# Designing a minibinder against an Acinetobacter PadR protein

The target is a PadR N-terminal domain-containing transcription regulator from Acinetobacter. The binding site is largely helical, with adjoining strands and loops.

Target sequence: MQSRKTQRQRGFGHGGLRLVVLHFLSQQPRHGYELIKVIGELTKDLYRPSPGVLYPLLAELEQKQLIKQCPAEGDGRKQCYQLTAAGRQRYQEEELQIEQLLQHVLRWTKYPKLVVQAIEDFRYELHDHLSQHALDDEQAQKFVLILKQTLEQVKQL

The starting design is a helical minibinder of 69 residues: REEARRRAEDEARDLIDYLEENLGSLSDNLLDNAELALEEAMKYVSDRELAKMMADAIDEIRRERRRRQ

Predicted complex (target, then binder):
């Protein structure tokens, strides 16, 4: 069974998830479980954050006073989050980055999930390898040729 | 149905693991959100052992909220 700590979520990363959460809270107040749902719907389940990933982020945003609890309405425990004024300002400052991230995500939802997951796994493993092994110029040229050959094989499908 | 059930069960297990490490440090809002999330997930869970773990986690949240009052 995989440990949550040893295998980081490969979706947006912590910074990208923050941008997506700000996006959805800019639309309307939401519960934490609703955030998980709408993020999954946005990405067509290519990425759905776990509570163990989302709740630390919500705690951080709350501690930084970028989000706050919705006012109670009627008889109830309405445990929505909403943006504060500071949170809305942060959303506006990052609106371009948010748009770019959302467009990137929407492009990938057009492809089979298996293919998208394989590309993401490849990217993470390659980055991990390269962070431990610097390529000299000759190795970099060979790397490029390998990628070009791989792409030509994919095009033959 | 099957995917929603599996998803709900995975999310509940993850949330329970998180609560085991963080219960005392979560704000009242996050505790209330976690309780609601477990209650929503319970609608989809059929694993009896997991359902018991979820009920126990909800009880722990409620006890922690009472201690703070």

On the target, P51, G52, Y55, P56, L58 and A59 form a mostly nonpolar stretch. The site also includes the aromatic Y33 and Y81 and the charged D45, R48 and E62. The binder meets it with its first two helices and the loop between them.

Every structure and binding effect here comes from computation rather than measurement. Each trial alters the incumbent, the leading design at that point, and is compared with it.

## Trial 1: L30I

With L30I, predicted affinity falls. On the binder's second helix, L30 rests against target Y55, L58, A59 and Y81. Isoleucine gains a backbone hydrogen bond to Y81 but loses Y55, while binder Y18 loses target G52. In this setting, the lost packing may outweigh the new bond.

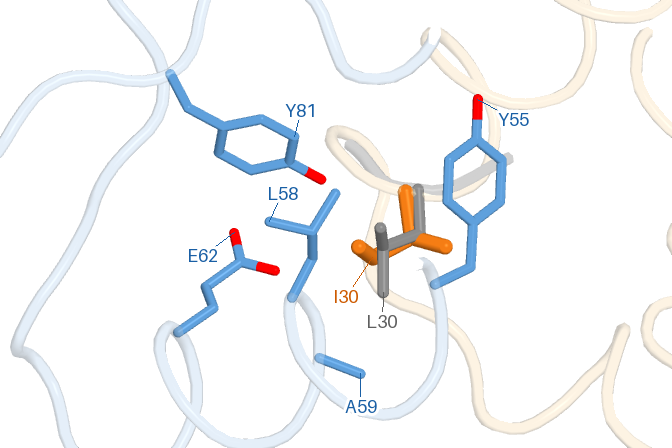
L30I beside target Y55, L58, A59, E62 and Y81, with the old side chain gray, the new one orange and target residues blue. Dashes in these pictures mark polar contacts in a single prediction; the discussion ignores those that don't recur across predictions.

## Trial 2: E35D

The E35D variant is predicted to bind worse. Neither acid makes a steady target contact from this second-helix position, so contacts don't explain the result. Aspartate's lower helix propensity is one possible cause.

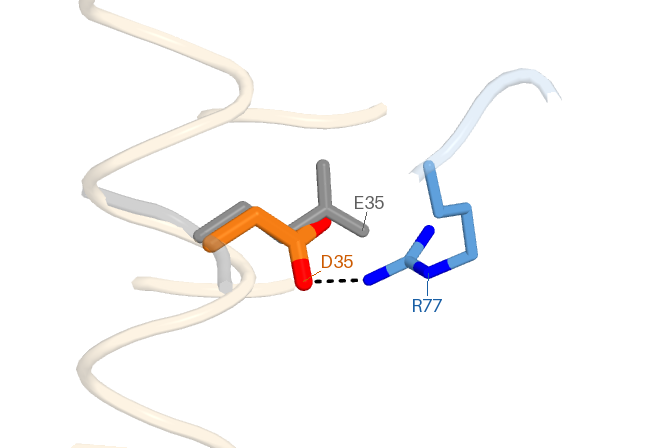
E35D, shown with target R77.

## Trial 3: N29S

N29S raises predicted affinity and becomes the incumbent. Near the start of the second helix, asparagine lies against target Q69 and Y81. Serine keeps both contacts and adds hydrogen bonds to target E62 and Y81, while binder L30 gains a backbone hydrogen bond to Y81. A small hydroxyl-bearing side chain seems to suit this polar corner.

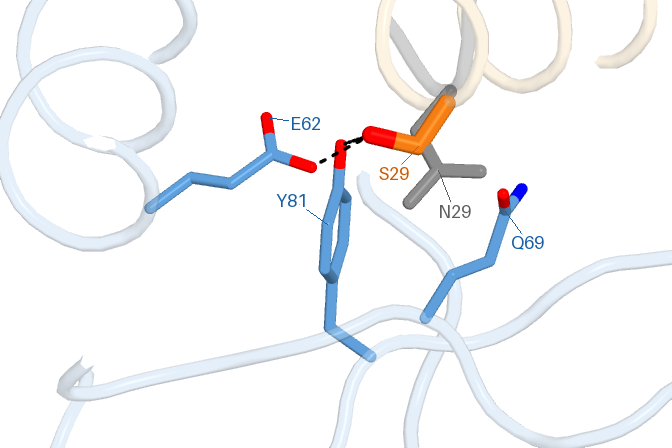
N29S beside target E62, Q69 and Y81.

## Trial 4: S29Y

Predicted affinity falls sharply with S29Y. The complex can no longer be modelled reliably, so the new contacts are unknown. Tyrosine also has a hydroxyl, but its long ring probably cannot fit where serine bonds to target E62 and Y81.

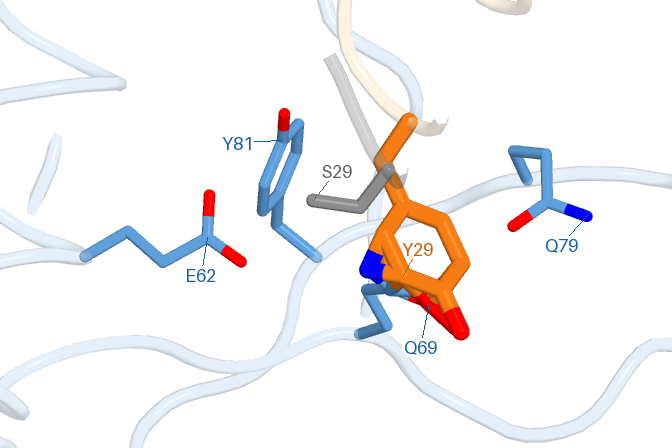
S29Y with target E62, Q69, Q79 and Y81.

## Trial 5: L15I/L30Y/E40M

The combination L15I/L30Y/E40M is predicted to bind far worse, and its placement is uncertain. In the incumbent, L15 touches target P51 and Y55, L30 sits among target Y55, L58, A59 and Y81, and E40 meets target Y33. Three contact points change together, so no single replacement can be blamed.

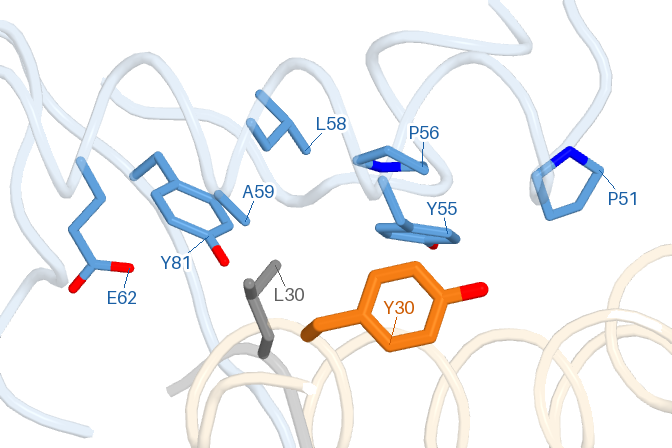
L30Y with target P51, Y55, P56, L58, A59, E62 and Y81.

## Trial 6: E35I

E35I leaves predicted affinity about the same, and the incumbent stays. Like glutamate, isoleucine has no lasting contact with the target. The negative charge appears dispensable, which suggests that the earlier setback was particular to aspartate.

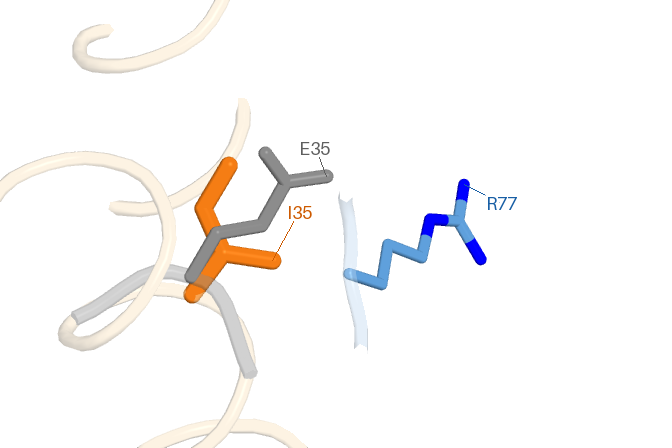
E35I, shown with target R77.

## Trial 7: L15V

L15V brings a large fall in predicted affinity, with no dependable model of the complex. From the first helix, leucine reaches target P51 and Y55. Valine is shorter and branches next to the backbone, so it may fail to cover that nonpolar surface.

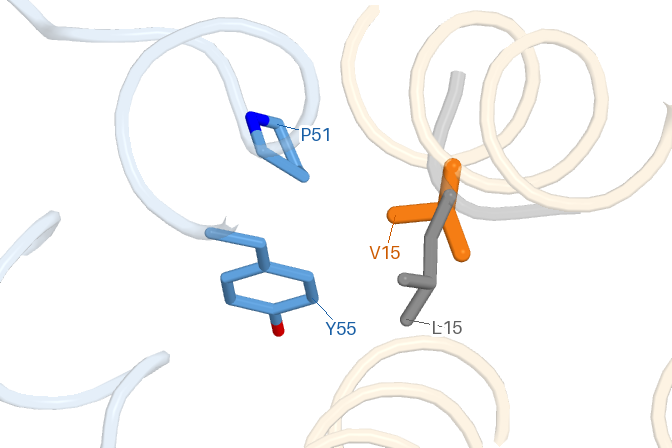
L15V beside target P51 and Y55.

## Trial 8: Y18K

With Y18K, the design is predicted to bind much worse, and its position on the target is unresolved. The first-helix tyrosine lies across target G52, Y55 and P56. A flexible, charged lysine is probably a poor substitute for a flat ring on this patch.

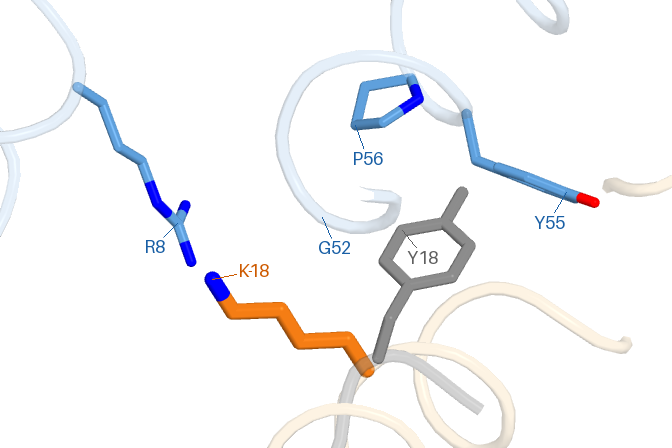
Y18K laid onto the earlier design's pose, with target R8, G52, Y55 and P56.

## Trial 9: L30M

Predicted affinity drops steeply for L30M, and no trustworthy binding arrangement emerges. Methionine is hydrophobic like leucine, but unbranched and more flexible. The hollow formed by target Y55, L58, A59 and Y81 apparently selects for shape as well as greasiness.

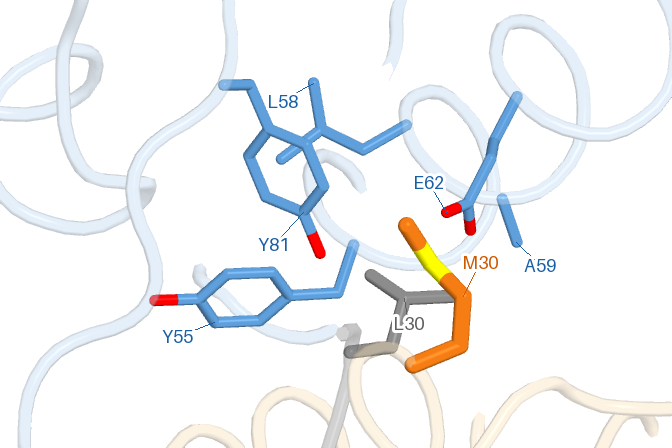
L30M with target Y55, L58, A59, E62 and Y81.

## Trial 10: A37H

A37H is predicted to bind better and is carried forward. From the second helix, alanine only grazes target Y33 and Y55. Histidine makes solid contact with target Y33 and P51, so its ring likely fills space that a methyl group leaves empty.

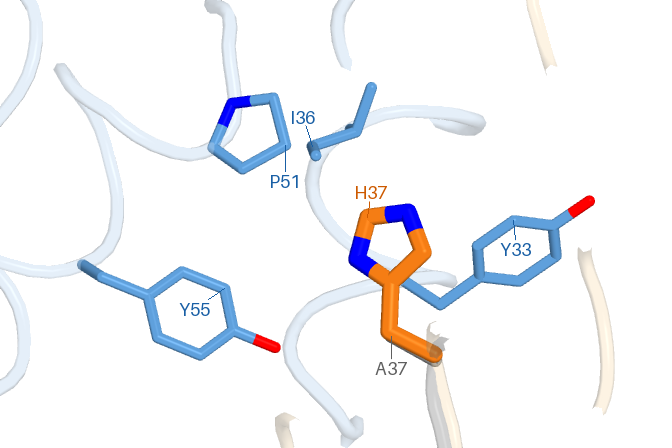
A37H among target Y33, I36, P51 and Y55.

## Trial 11: L30I

Tried on an incumbent that now carries S29 and H37, L30I leaves predicted affinity essentially level and is not kept. Isoleucine retains target L58, A59 and the backbone hydrogen bond to Y81, but stops packing against Y55 and Y81. Binder N33 also loses its packing with Y55.

Meanwhile, binder H37 gains a hydrogen bond to target Y55, and binder S29 a backbone hydrogen bond to target Y81. These may offset the losses, which would explain the contrast with trial 1.

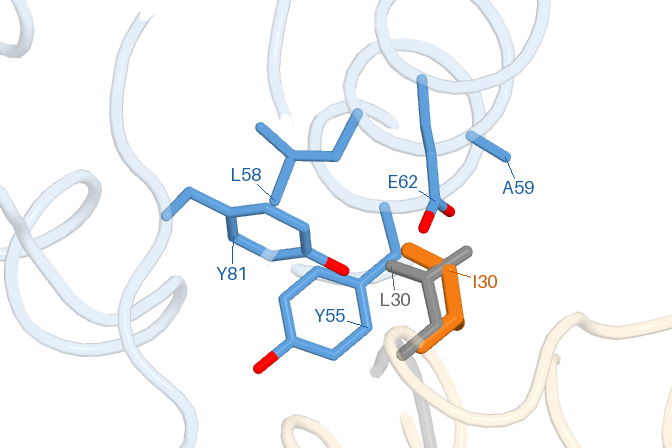
L30I beside target Y55, L58, A59, E62 and Y81.

## Trial 12: D14R/L15A/N33A

D14R/L15A/N33A sends predicted affinity far down, leaving no credible docked model. In the incumbent, D14 hydrogen-bonds to the backbone of target G52, L15 covers target P51 and Y55, and N33 bonds to the backbone of target G32 and Q79. A charge reversal and two truncations could disrupt both helices' contacts, but their separate effects are unknown.

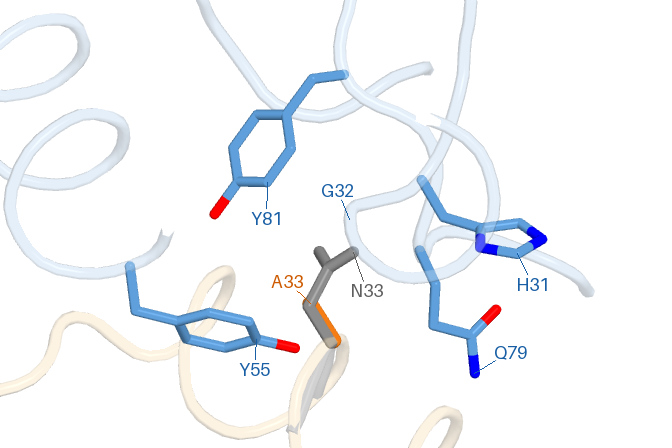
N33A laid onto the earlier design's pose, with target H31, G32, Y55, Q79 and Y81.

## Trial 13: E21K

Predicted affinity hardly moves with E21K, so the incumbent stands. Neither residue engages the target steadily from this first-helix position, which probably explains why reversing the charge is tolerated.

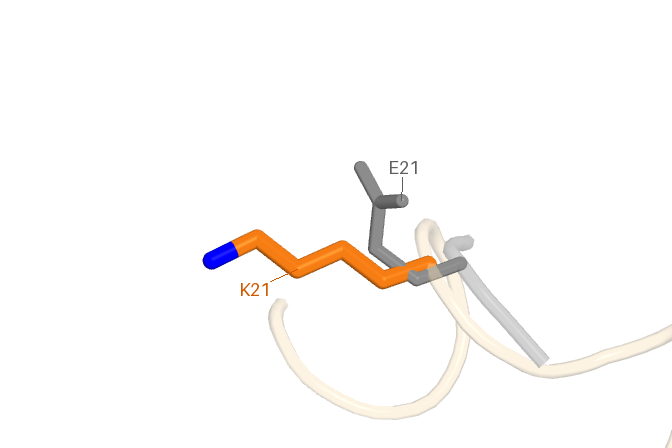
E21K, with no target residue close enough to draw.

## Trial 14: E11D/L30I/E39K

Predicted affinity rises with E11D/L30I/E39K, and all three replacements enter the incumbent. On the first helix, D11 preserves glutamate's salt bridge to target R48 and its contact with target P51. Binder position 39 has no steady partner before or after.

I30 again gives up packing against target Y55 and Y81, as binder H37 gains a hydrogen bond to Y55 and binder N33 loses its packing there. L30I alone was neutral on this incumbent, so the gain presumably involves one or both of its companions. The contacts don't reveal which.

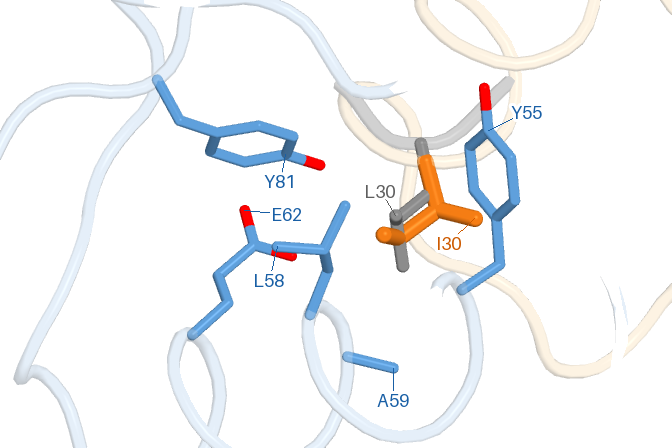
L30I with target Y55, L58, A59, E62 and Y81.

## Trial 15: V45A

V45A makes no appreciable difference to predicted affinity and is set aside. This binder loop position has no steady target contact with either side chain, so trimming it seems to cost the interface nothing.

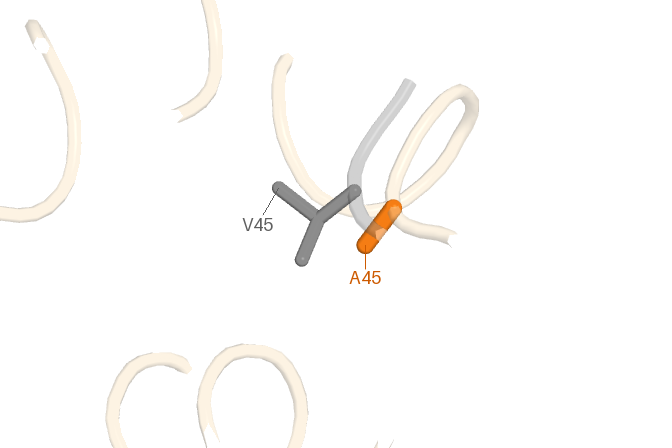
V45A, with no target residue near enough to show.

## Trial 16: A55S

The A55S variant is predicted to bind about as well as the incumbent, which remains. The position is on the binder's third helix, where neither alanine nor the added hydroxyl finds a target partner.

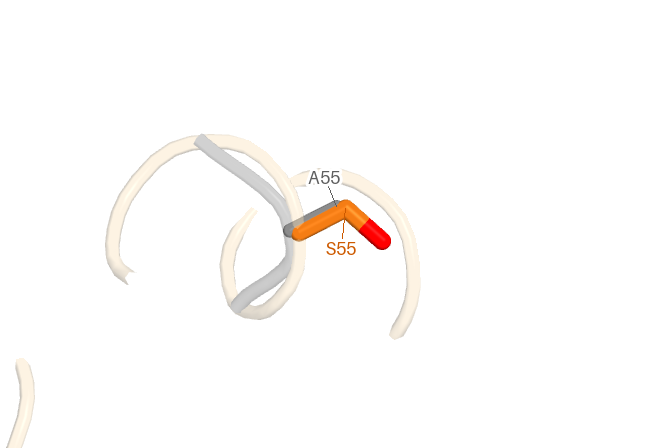
A55S, with no target residue within drawing range.

## Trial 17: S46E

With S46E, predicted affinity holds steady, and the replacement is not adopted. Neither serine nor glutamate in this binder loop makes a persistent target contact, so the new charge probably has little to act on.

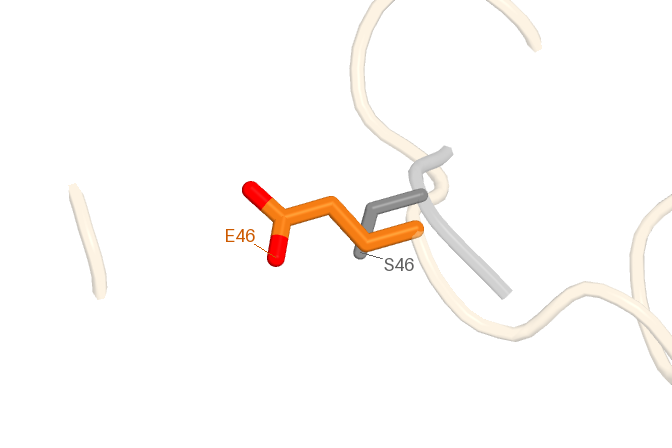
S46E, with no target residue close enough to appear.

## Trial 18: N33D

N33D leaves predicted affinity roughly unchanged, and asparagine stays. On the second helix, N33 hydrogen-bonds to the backbone of target G32 and Q79 and rests against Q79 and Y81. Aspartate keeps G32 and Y81 and loses Q79, but gains hydrogen bonds and packing with target Y55. The exchange looks like an even trade.

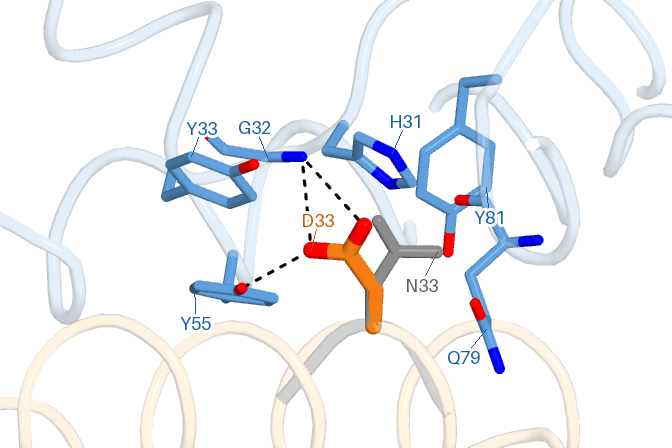
N33D among target H31, G32, Y33, Y55, Q79 and Y81.

## The final design

The best design comes from trial 14 and carries E11D/N29S/L30I/A37H/E39K. It is predicted to bind far better than the start, with a confidently modelled interface.

Final sequence: REEARRRAEDDARDLIDYLEENLGSLSDSILDNAELHLKEAMKYVSDRELAKMMADAIDEIRRERRRRQ

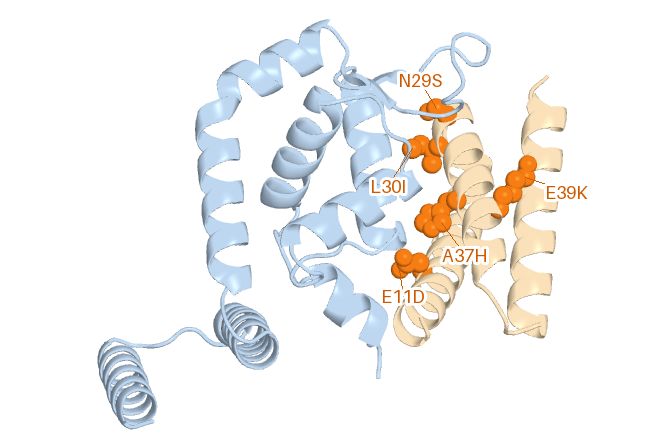
The whole final complex, with the target pale blue, the binder pale orange and side chains that differ from the start as orange spheres.

## What this target wants

The predictions favor close nonpolar coverage of the target's P51 to A59 stretch. That means leucine at binder position 15, an aromatic ring at 18, and a branched aliphatic residue at 30, with isoleucine matching leucine once S29 and H37 are present. Histidine at 37 extends the coverage to target Y33 and can hydrogen-bond to target Y55.

Around this core, they favor compact polar groups: serine at binder position 29 for target E62 and Y81, and asparagine or aspartate at 33 for the backbone of target G32. The final model also pairs binder R7, D11 and D17 with target D45, R48 and R4, respectively, and bonds binder D14 to target S50 and G52, though no trial isolates these contributions.

The predictions argue against valine at binder position 15, lysine at 18, tyrosine at 29, methionine at 30 and, less strongly, aspartate at 35. The replacements tried at binder positions 21, 45, 46 and 55 have little effect on computed affinity.